# Side-chain swaps in a minibinder for a bacterial PadR protein

The target is the bacterial transcription regulator PadR N-terminal domain-containing protein.

Target sequence: MAASTSKSDAPALTPAMHHILLALLEGDRHGYAIMQAIELISRGEMRLGPGTLYTSIKKLLDAKLIEETDERPDEDDERRRYYRLSSAGREAVLAETRRLSRLVAFAHKHARHAVLA

Starting binder: MSRFERLFYELVEKEYKKNGGISIEELKRLFDRAVELESEAAKKNGDPDDFYRQFDLMMDVLEEFLEKLAQ

Backbone model:
Amino acid sequence: MAASTSKSDAPALTPAMHHILLALLEGDRHGYAIMQAIELISRGEMRLGPGTLYTSIKKLLDAKLIEETDERPDEDDERRRYYRLSSAGREAVLAETRRLSRLVAFAHKHARHAVLA
Amino acid sequence: MSRFERLFYELVEKEYKKNGGISIEELKRLFDRAVELESEAAKKNGDPDDFYRQFDLMMDVLEEFLEKLAQ
Repeated sequence: MAASTSKSDAPALTPAMHHILLALLEGDRHGYAIMQAIELISRGEMRLGPGTLYTSIKKLLDAKLIEETDERPDEDDERRRYYRLSSAGREAVLAETRRLSRLVAFAHKHARHAVLA
Repeated sequence: MSRFERLFYELVEKEYKKNGGISIEELKRLFDRAVELESEAAKKNGDPDDFYRQFDLMMDVLEEFLEKLAQ
């Protein structure tokens, strides 16, 4: 019988996909800005190559977790493609955040019990 | 054709001739190398706006290659 650990409706997020969604939480970004934001968010631990950025963006678009948008924040370059979170993308971030929070709480609880024992 | 496109096509052609073909993973690695080289050149010689402008065009080039391979 299928596992008690099944995910919700959202597909499983790779670390690259997750970081892209995080990079879009504060606003729409073009692809290069997403790469820069990921490096900042991860404190340099994740340096997403452009090829993997492309394939991860395509997966997120196909899953409808992000969208292309026509809105330009300034007049830099009309040919830049900007991406934004969809409502499903925001829900996927929240779901992943809840999952990670539960794991962190579990780890803290058992580390505290070991210390107290 | 842009400087990046010429560089990337040259890398792909060399690898294709060497191996008799190219995998998607090899194409991605060559793409990443070409992007890195272009980024380094832009930092040393120049115009960050030129690199930013080219980044989306670089992605378009990769997309075209991958679409052709899927057909």

All structures and binding effects described here are computational predictions rather than laboratory measurements.

## Q54N/L62Y

Q: Does the binder swap pair Q54N/L62Y reduce its hold on the target?

A: No, the predicted hold becomes much firmer. In the binder's third helix, L62 rests against target Y54, while the larger Y62 also reaches target G51. Neither residue at binder position 54 makes a lasting contact here. Broader aromatic packing may explain the gain, although the swaps come together. Both are carried forward as the running best.

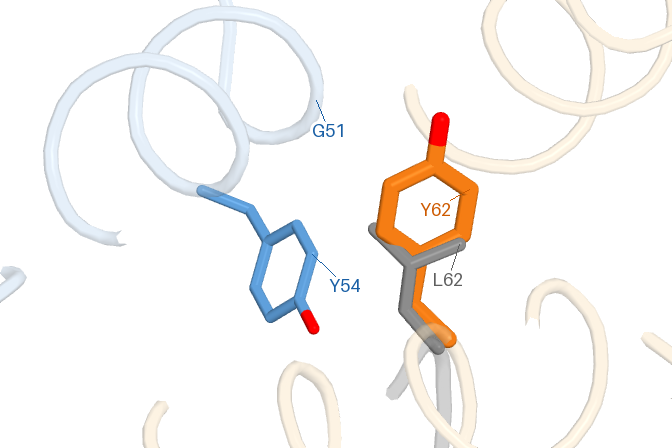
L62Y beside target G51 and Y54, with the old side chain gray, the new one orange and target residues blue. Each close-up shows one of several predicted models, with close polar atoms joined by dashes; the description keeps to bonds found in a majority of the models.

## D56L

Q: Does D56L make this a weaker binder?

A: Yes, far weaker in the prediction. Binder D56 lies against target R80 and R81 and hydrogen-bonds to the R81 backbone. Leucine's side chain can neither form that bond nor complement the arginines' charge, which may explain why no reliable bound arrangement emerges. D56 stays.

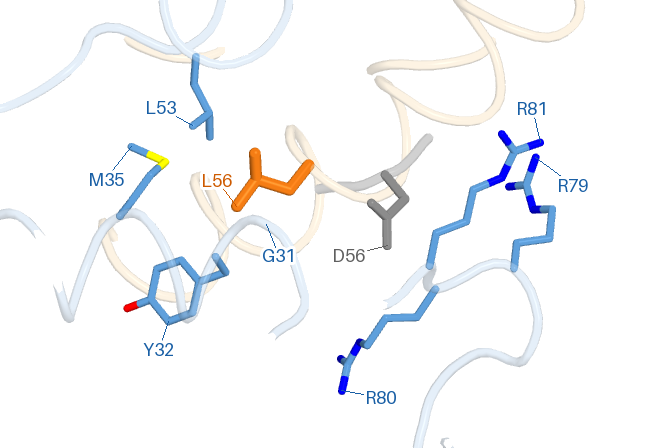
D56L with nearby target residues, including R79, R80 and R81.

## Y52E

Q: What happens to binding in the Y52E variant?

A: It is predicted to go up. Tyrosine and glutamate at this third-helix position both touch target Y32, so the contacts alone do not explain the gain. A negative charge may suit nearby target R80. This variant becomes the running best.

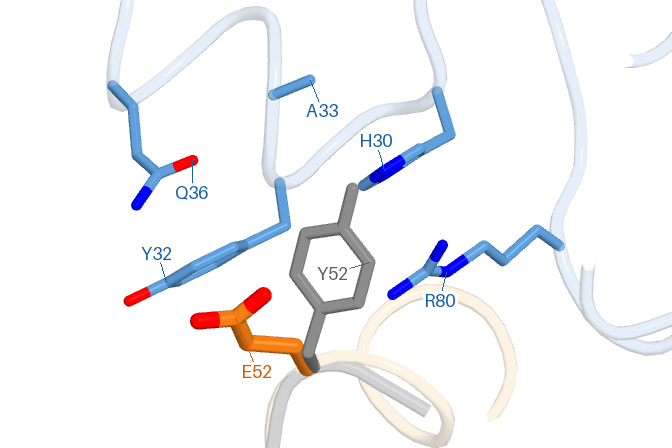
Y52E near target H30, Y32, Q36 and R80.

## L57Q/E63N

Q: Could L57Q/E63N give the binder a tighter hold?

A: No, the modelled hold is looser. Binder position 57 only grazes target R79 either way. Binder E63 lies against target Y54 and forms a salt bridge with target K58; N63 loses the bridge but hydrogen-bonds to Y54. Either swap could be responsible, and neither is kept.

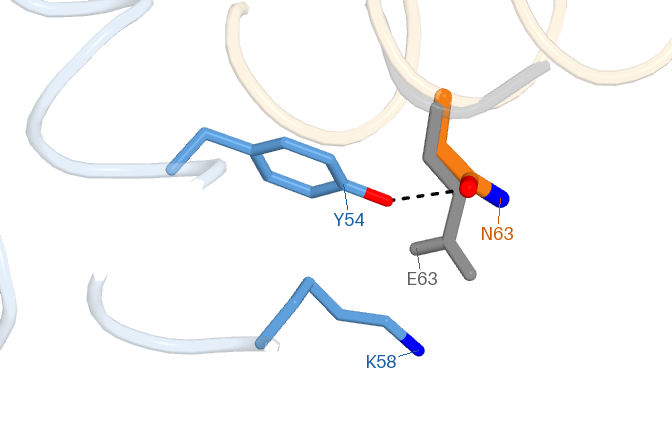
E63N beside target Y54 and K58.

## D32E

Q: Does D32E leave binding better or worse than in the running best?

A: Worse, by prediction. In the binder's second helix, D32 touches target P50 and hydrogen-bonds to the backbone of target G51. Glutamate keeps both interactions and also reaches target G49. The contacts do not explain the decline, though the longer chain may fit less comfortably. D32 stays.

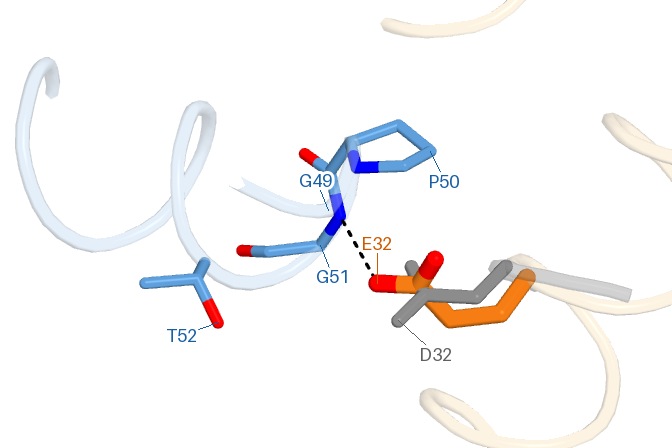
D32E beside target G49, P50, G51 and T52.

## D32S

Q: Is D32S expected to enhance or reduce affinity?

A: It is expected to reduce it greatly. Serine also keeps the target P50 contact and G51 hydrogen bond. Elsewhere, binder M59 leaves P50, and binder E63 gains a salt bridge with target R81. With glutamate also faring worse, aspartate's length and charge together seem to matter. The swap is dropped.

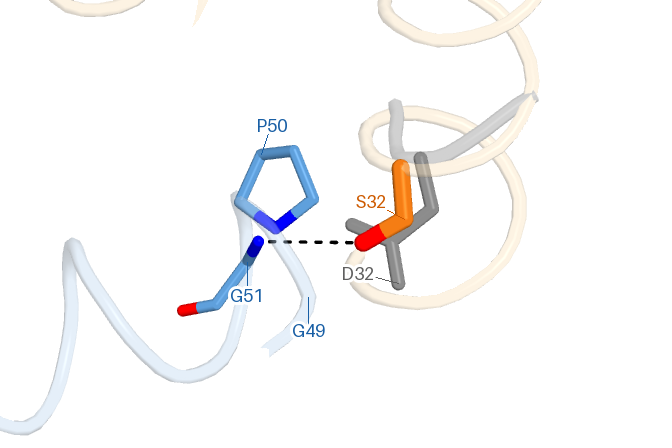
D32S beside target G49, P50 and G51.

## R53Q/M59P

Q: Does R53Q/M59P reduce the binder's grip?

A: Yes, the predicted grip is sharply reduced. Binder R53 forms a salt bridge with target D77, despite sitting near the like-charged target R79. Binder M59 covers target P50, L53 and Y54. Glutamine removes the charge and proline tends to disrupt helices, so either could explain why the variant cannot be placed reliably. Both are discarded.

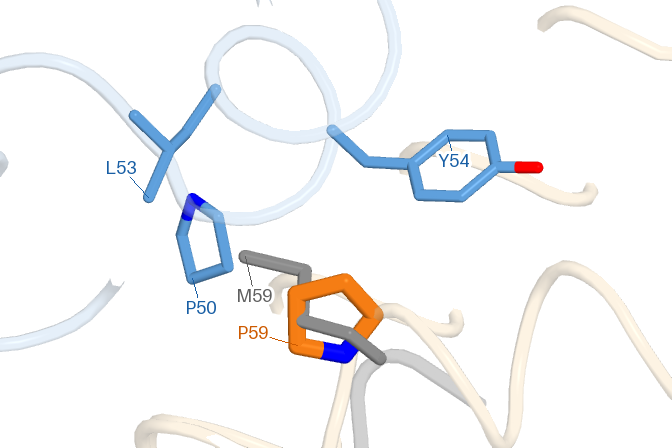
M59P near target P50, L53 and Y54, with the variant overlaid on the earlier design's pose.

## D60Q

Q: Does D60Q weaken binding?

A: Yes, predicted binding is weaker. Binder D60 forms a salt bridge with target R81, whereas neutral glutamine merely rests against it. Binder E63 picks up a bridge to R81, apparently without making up the loss. D60 stays.

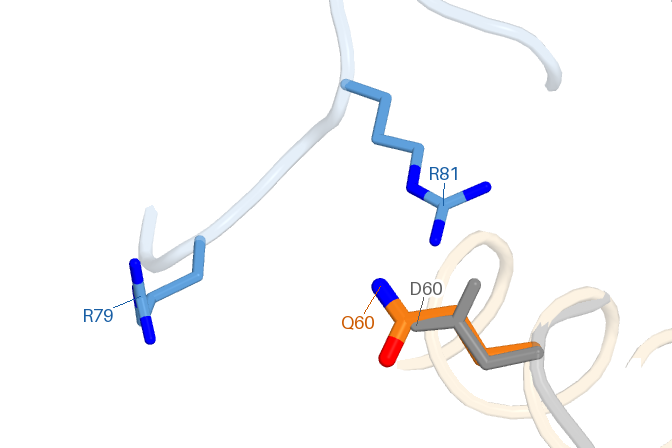
D60Q beside target R79 and R81.

## V35I/F55M

Q: What happens to binding with V35I/F55M?

A: It is predicted to fall steeply. Binder V35 touches target P50, and binder F55 nestles among target G31, Y32, M35, P50 and L53. The variant has no dependable bound structure. Flexible methionine may fill that hollow less well than a flat ring, or isoleucine may crowd P50. Neither swap is kept.

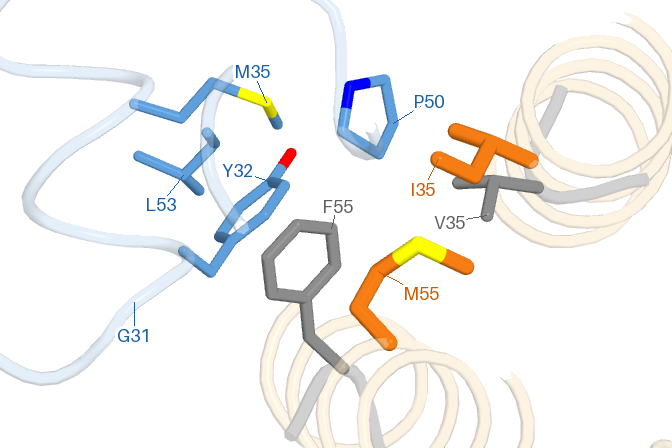
V35I/F55M near target G31, Y32, M35, P50 and L53, with the variant overlaid on the earlier design's pose.

## D56Q/Y62W

Q: Could D56Q/Y62W tighten the hold?

A: No, the computed hold loosens. Binder Q56 touches target R79, R80 and R81 but lacks aspartate's charge and its hydrogen bond to the R81 backbone. Binder W62, like tyrosine, lies against target Y54, and binder E63 gains a bridge to R81. The decline fits a preference for D56, although tryptophan may contribute. Both are dropped.

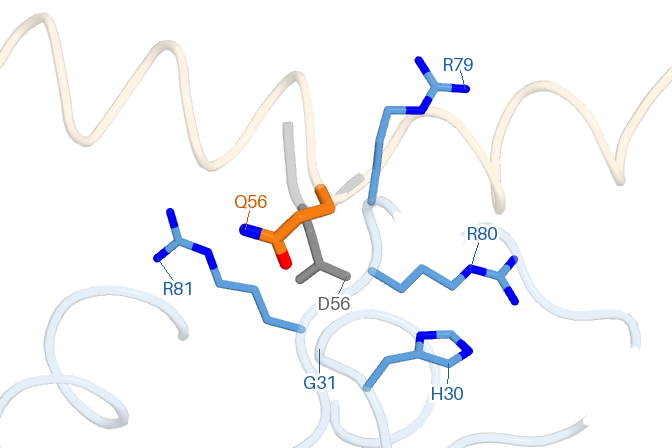
D56Q near target R79, R80 and R81.

## M59Q

Q: Is the M59Q variant a better or worse binder than the running best?

A: Much worse, as modelled. Binder M59's packing against target P50, L53 and Y54 gives way to a hydrogen bond from glutamine to the P50 backbone. This largely nonpolar patch appears to value hydrophobic cover more than a polar bond. The swap is discarded.

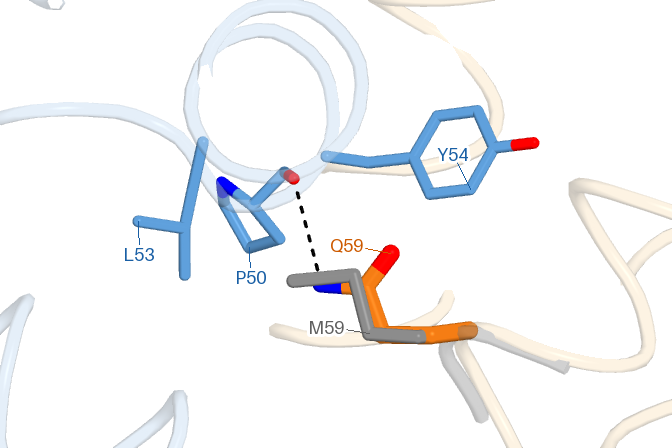
M59Q beside target P50, L53 and Y54.

## Y62S

Q: Should Y62S raise or lower affinity?

A: It is expected to lower it substantially. Serine still touches target Y54 and adds a hydrogen bond to it, but the binder shifts. Binder F31 loses target G51, and binder D32 loses target P50 and its G51 hydrogen bond, while binder F51 gains target M35, G49 and P50. A bulky residue at 62 probably steadies the binder's position. Y62 stays.

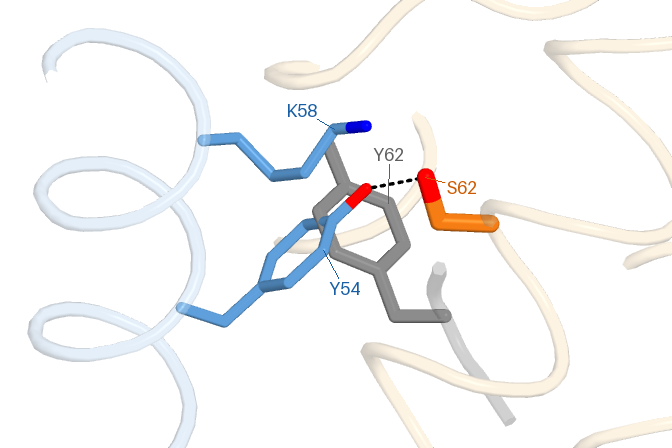
Y62S near target Y54 and K58, with the old binder overlaid on the new pose.

## K28A/E63M

Q: Does K28A/E63M reduce how well the binder holds on?

A: Yes, the predicted hold is greatly reduced. In the second helix, binder K28 touches target G51 and hydrogen-bonds to target T52, a bond alanine's side chain cannot make. Methionine at 63 cannot form glutamate's salt bridge with target K58. No trustworthy complex emerges, and the two effects cannot be separated. Neither swap is kept.

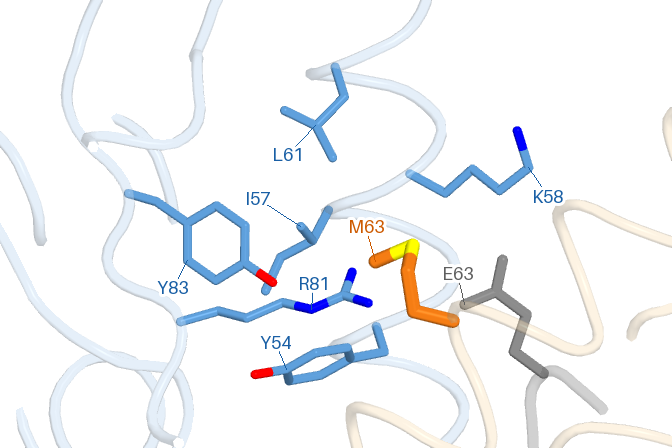
E63M near target Y54, I57, K58 and R81.

## K28N/N54E

Q: Does K28N/N54E make for a weaker binder?

A: Yes, weaker by prediction. Binder N28 still touches target G51 but hydrogen-bonds to target T55 instead of T52. Binder N54 hydrogen-bonds to target R79 in the running best, whereas E54 finds no lasting partner. Binder D56 also loses its bond to the target R81 backbone. New contacts, including salt bridges to target R80 and R81, apparently do not compensate. Both swaps are dropped.

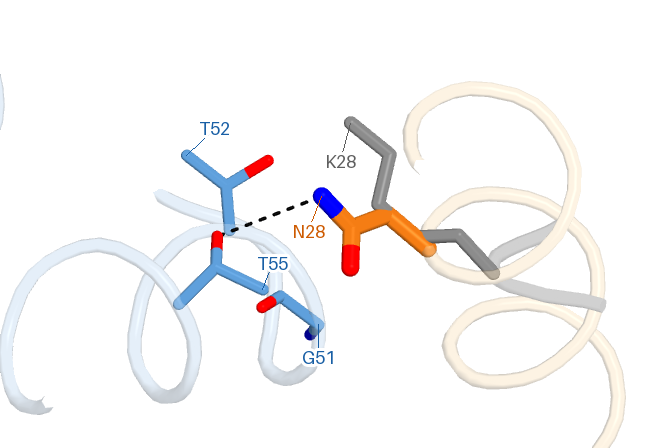
K28N beside target G51, T52 and T55.

## N54W/L57Q

Q: What happens to binding in the N54W/L57Q variant?

A: Predicted binding goes down markedly. Binder W54 loses asparagine's hydrogen bond to target R79 and gains no stable contact. Binder Q57, like leucine, only brushes R79, while binder E52 newly touches target H30. The lost bond may matter, but L57Q also appears in an earlier declining variant. Neither is retained.

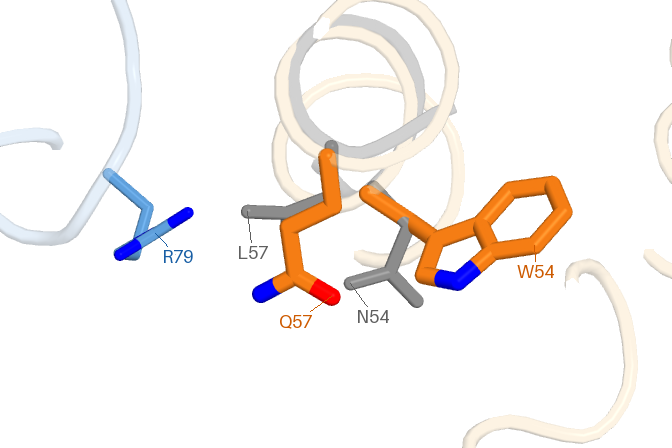
N54W/L57Q near target R79.

## M59L/E63K

Q: Could M59L/E63K give a tighter hold?

A: Yes, the predicted hold is tighter. Binder L59 keeps hydrophobic contact with target P50 and Y54 but no longer reaches target L53. Binder K63 stays against Y54 and gives up the salt bridge with target K58, so that bridge appears dispensable. The contacts do not explain the gain, though leucine and lysine both suit helices. Both swaps are carried forward.

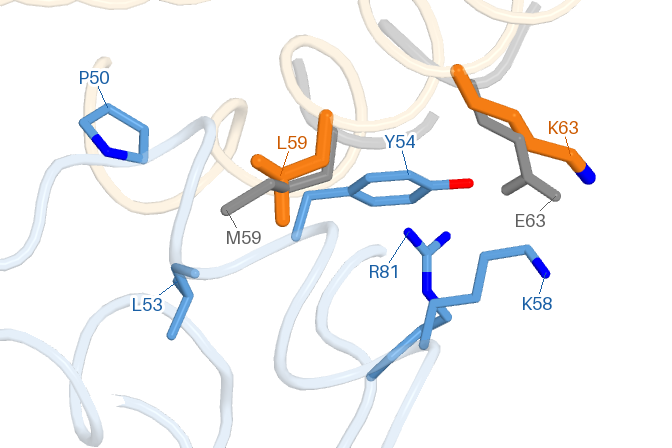
M59L/E63K near target P50, L53, Y54, K58 and R81.

## The resulting design

The best design overall carries Y52E/Q54N/M59L/L62Y/E63K. It is predicted to bind far better than the start, with a confidently modelled interface in which binder E52 forms a salt bridge with target R80.

Final binder: MSRFERLFYELVEKEYKKNGGISIEELKRLFDRAVELESEAAKKNGDPDDFERNFDLMLDVYKEFLEKLAQ

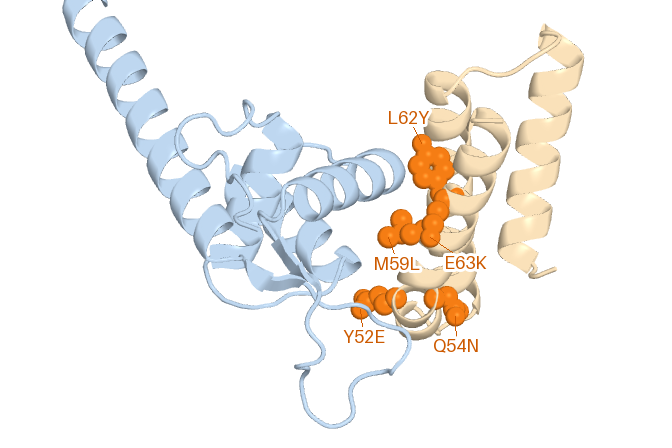
The final complex, with the target pale blue, the binder pale orange and side chains changed from the start as orange spheres.

## What this target wants from a binder

The predictions favor nonpolar cover over target Y32, P50, L53 and Y54. On the binder, that means F55 in the central hollow, a hydrophobic residue such as leucine at 59 and a bulky tyrosine at 62, supported by F31, V35, F51 and L66.

Around that patch, they favor specific polar partners. Binder D32 bonds to the target G51 backbone, while acidic binder residues E52, D56 and D60 suit target R80 and R81. Binder K28, R53 and N54 pair with target T52, D77 and R79, respectively, although these positions, like 35, 55 and 63, change only in paired swaps.

The predictions argue against glutamine or proline at binder position 59, serine at 62, replacing the aspartates at 32, 56 and 60, and assuming that an added contact means tighter binding.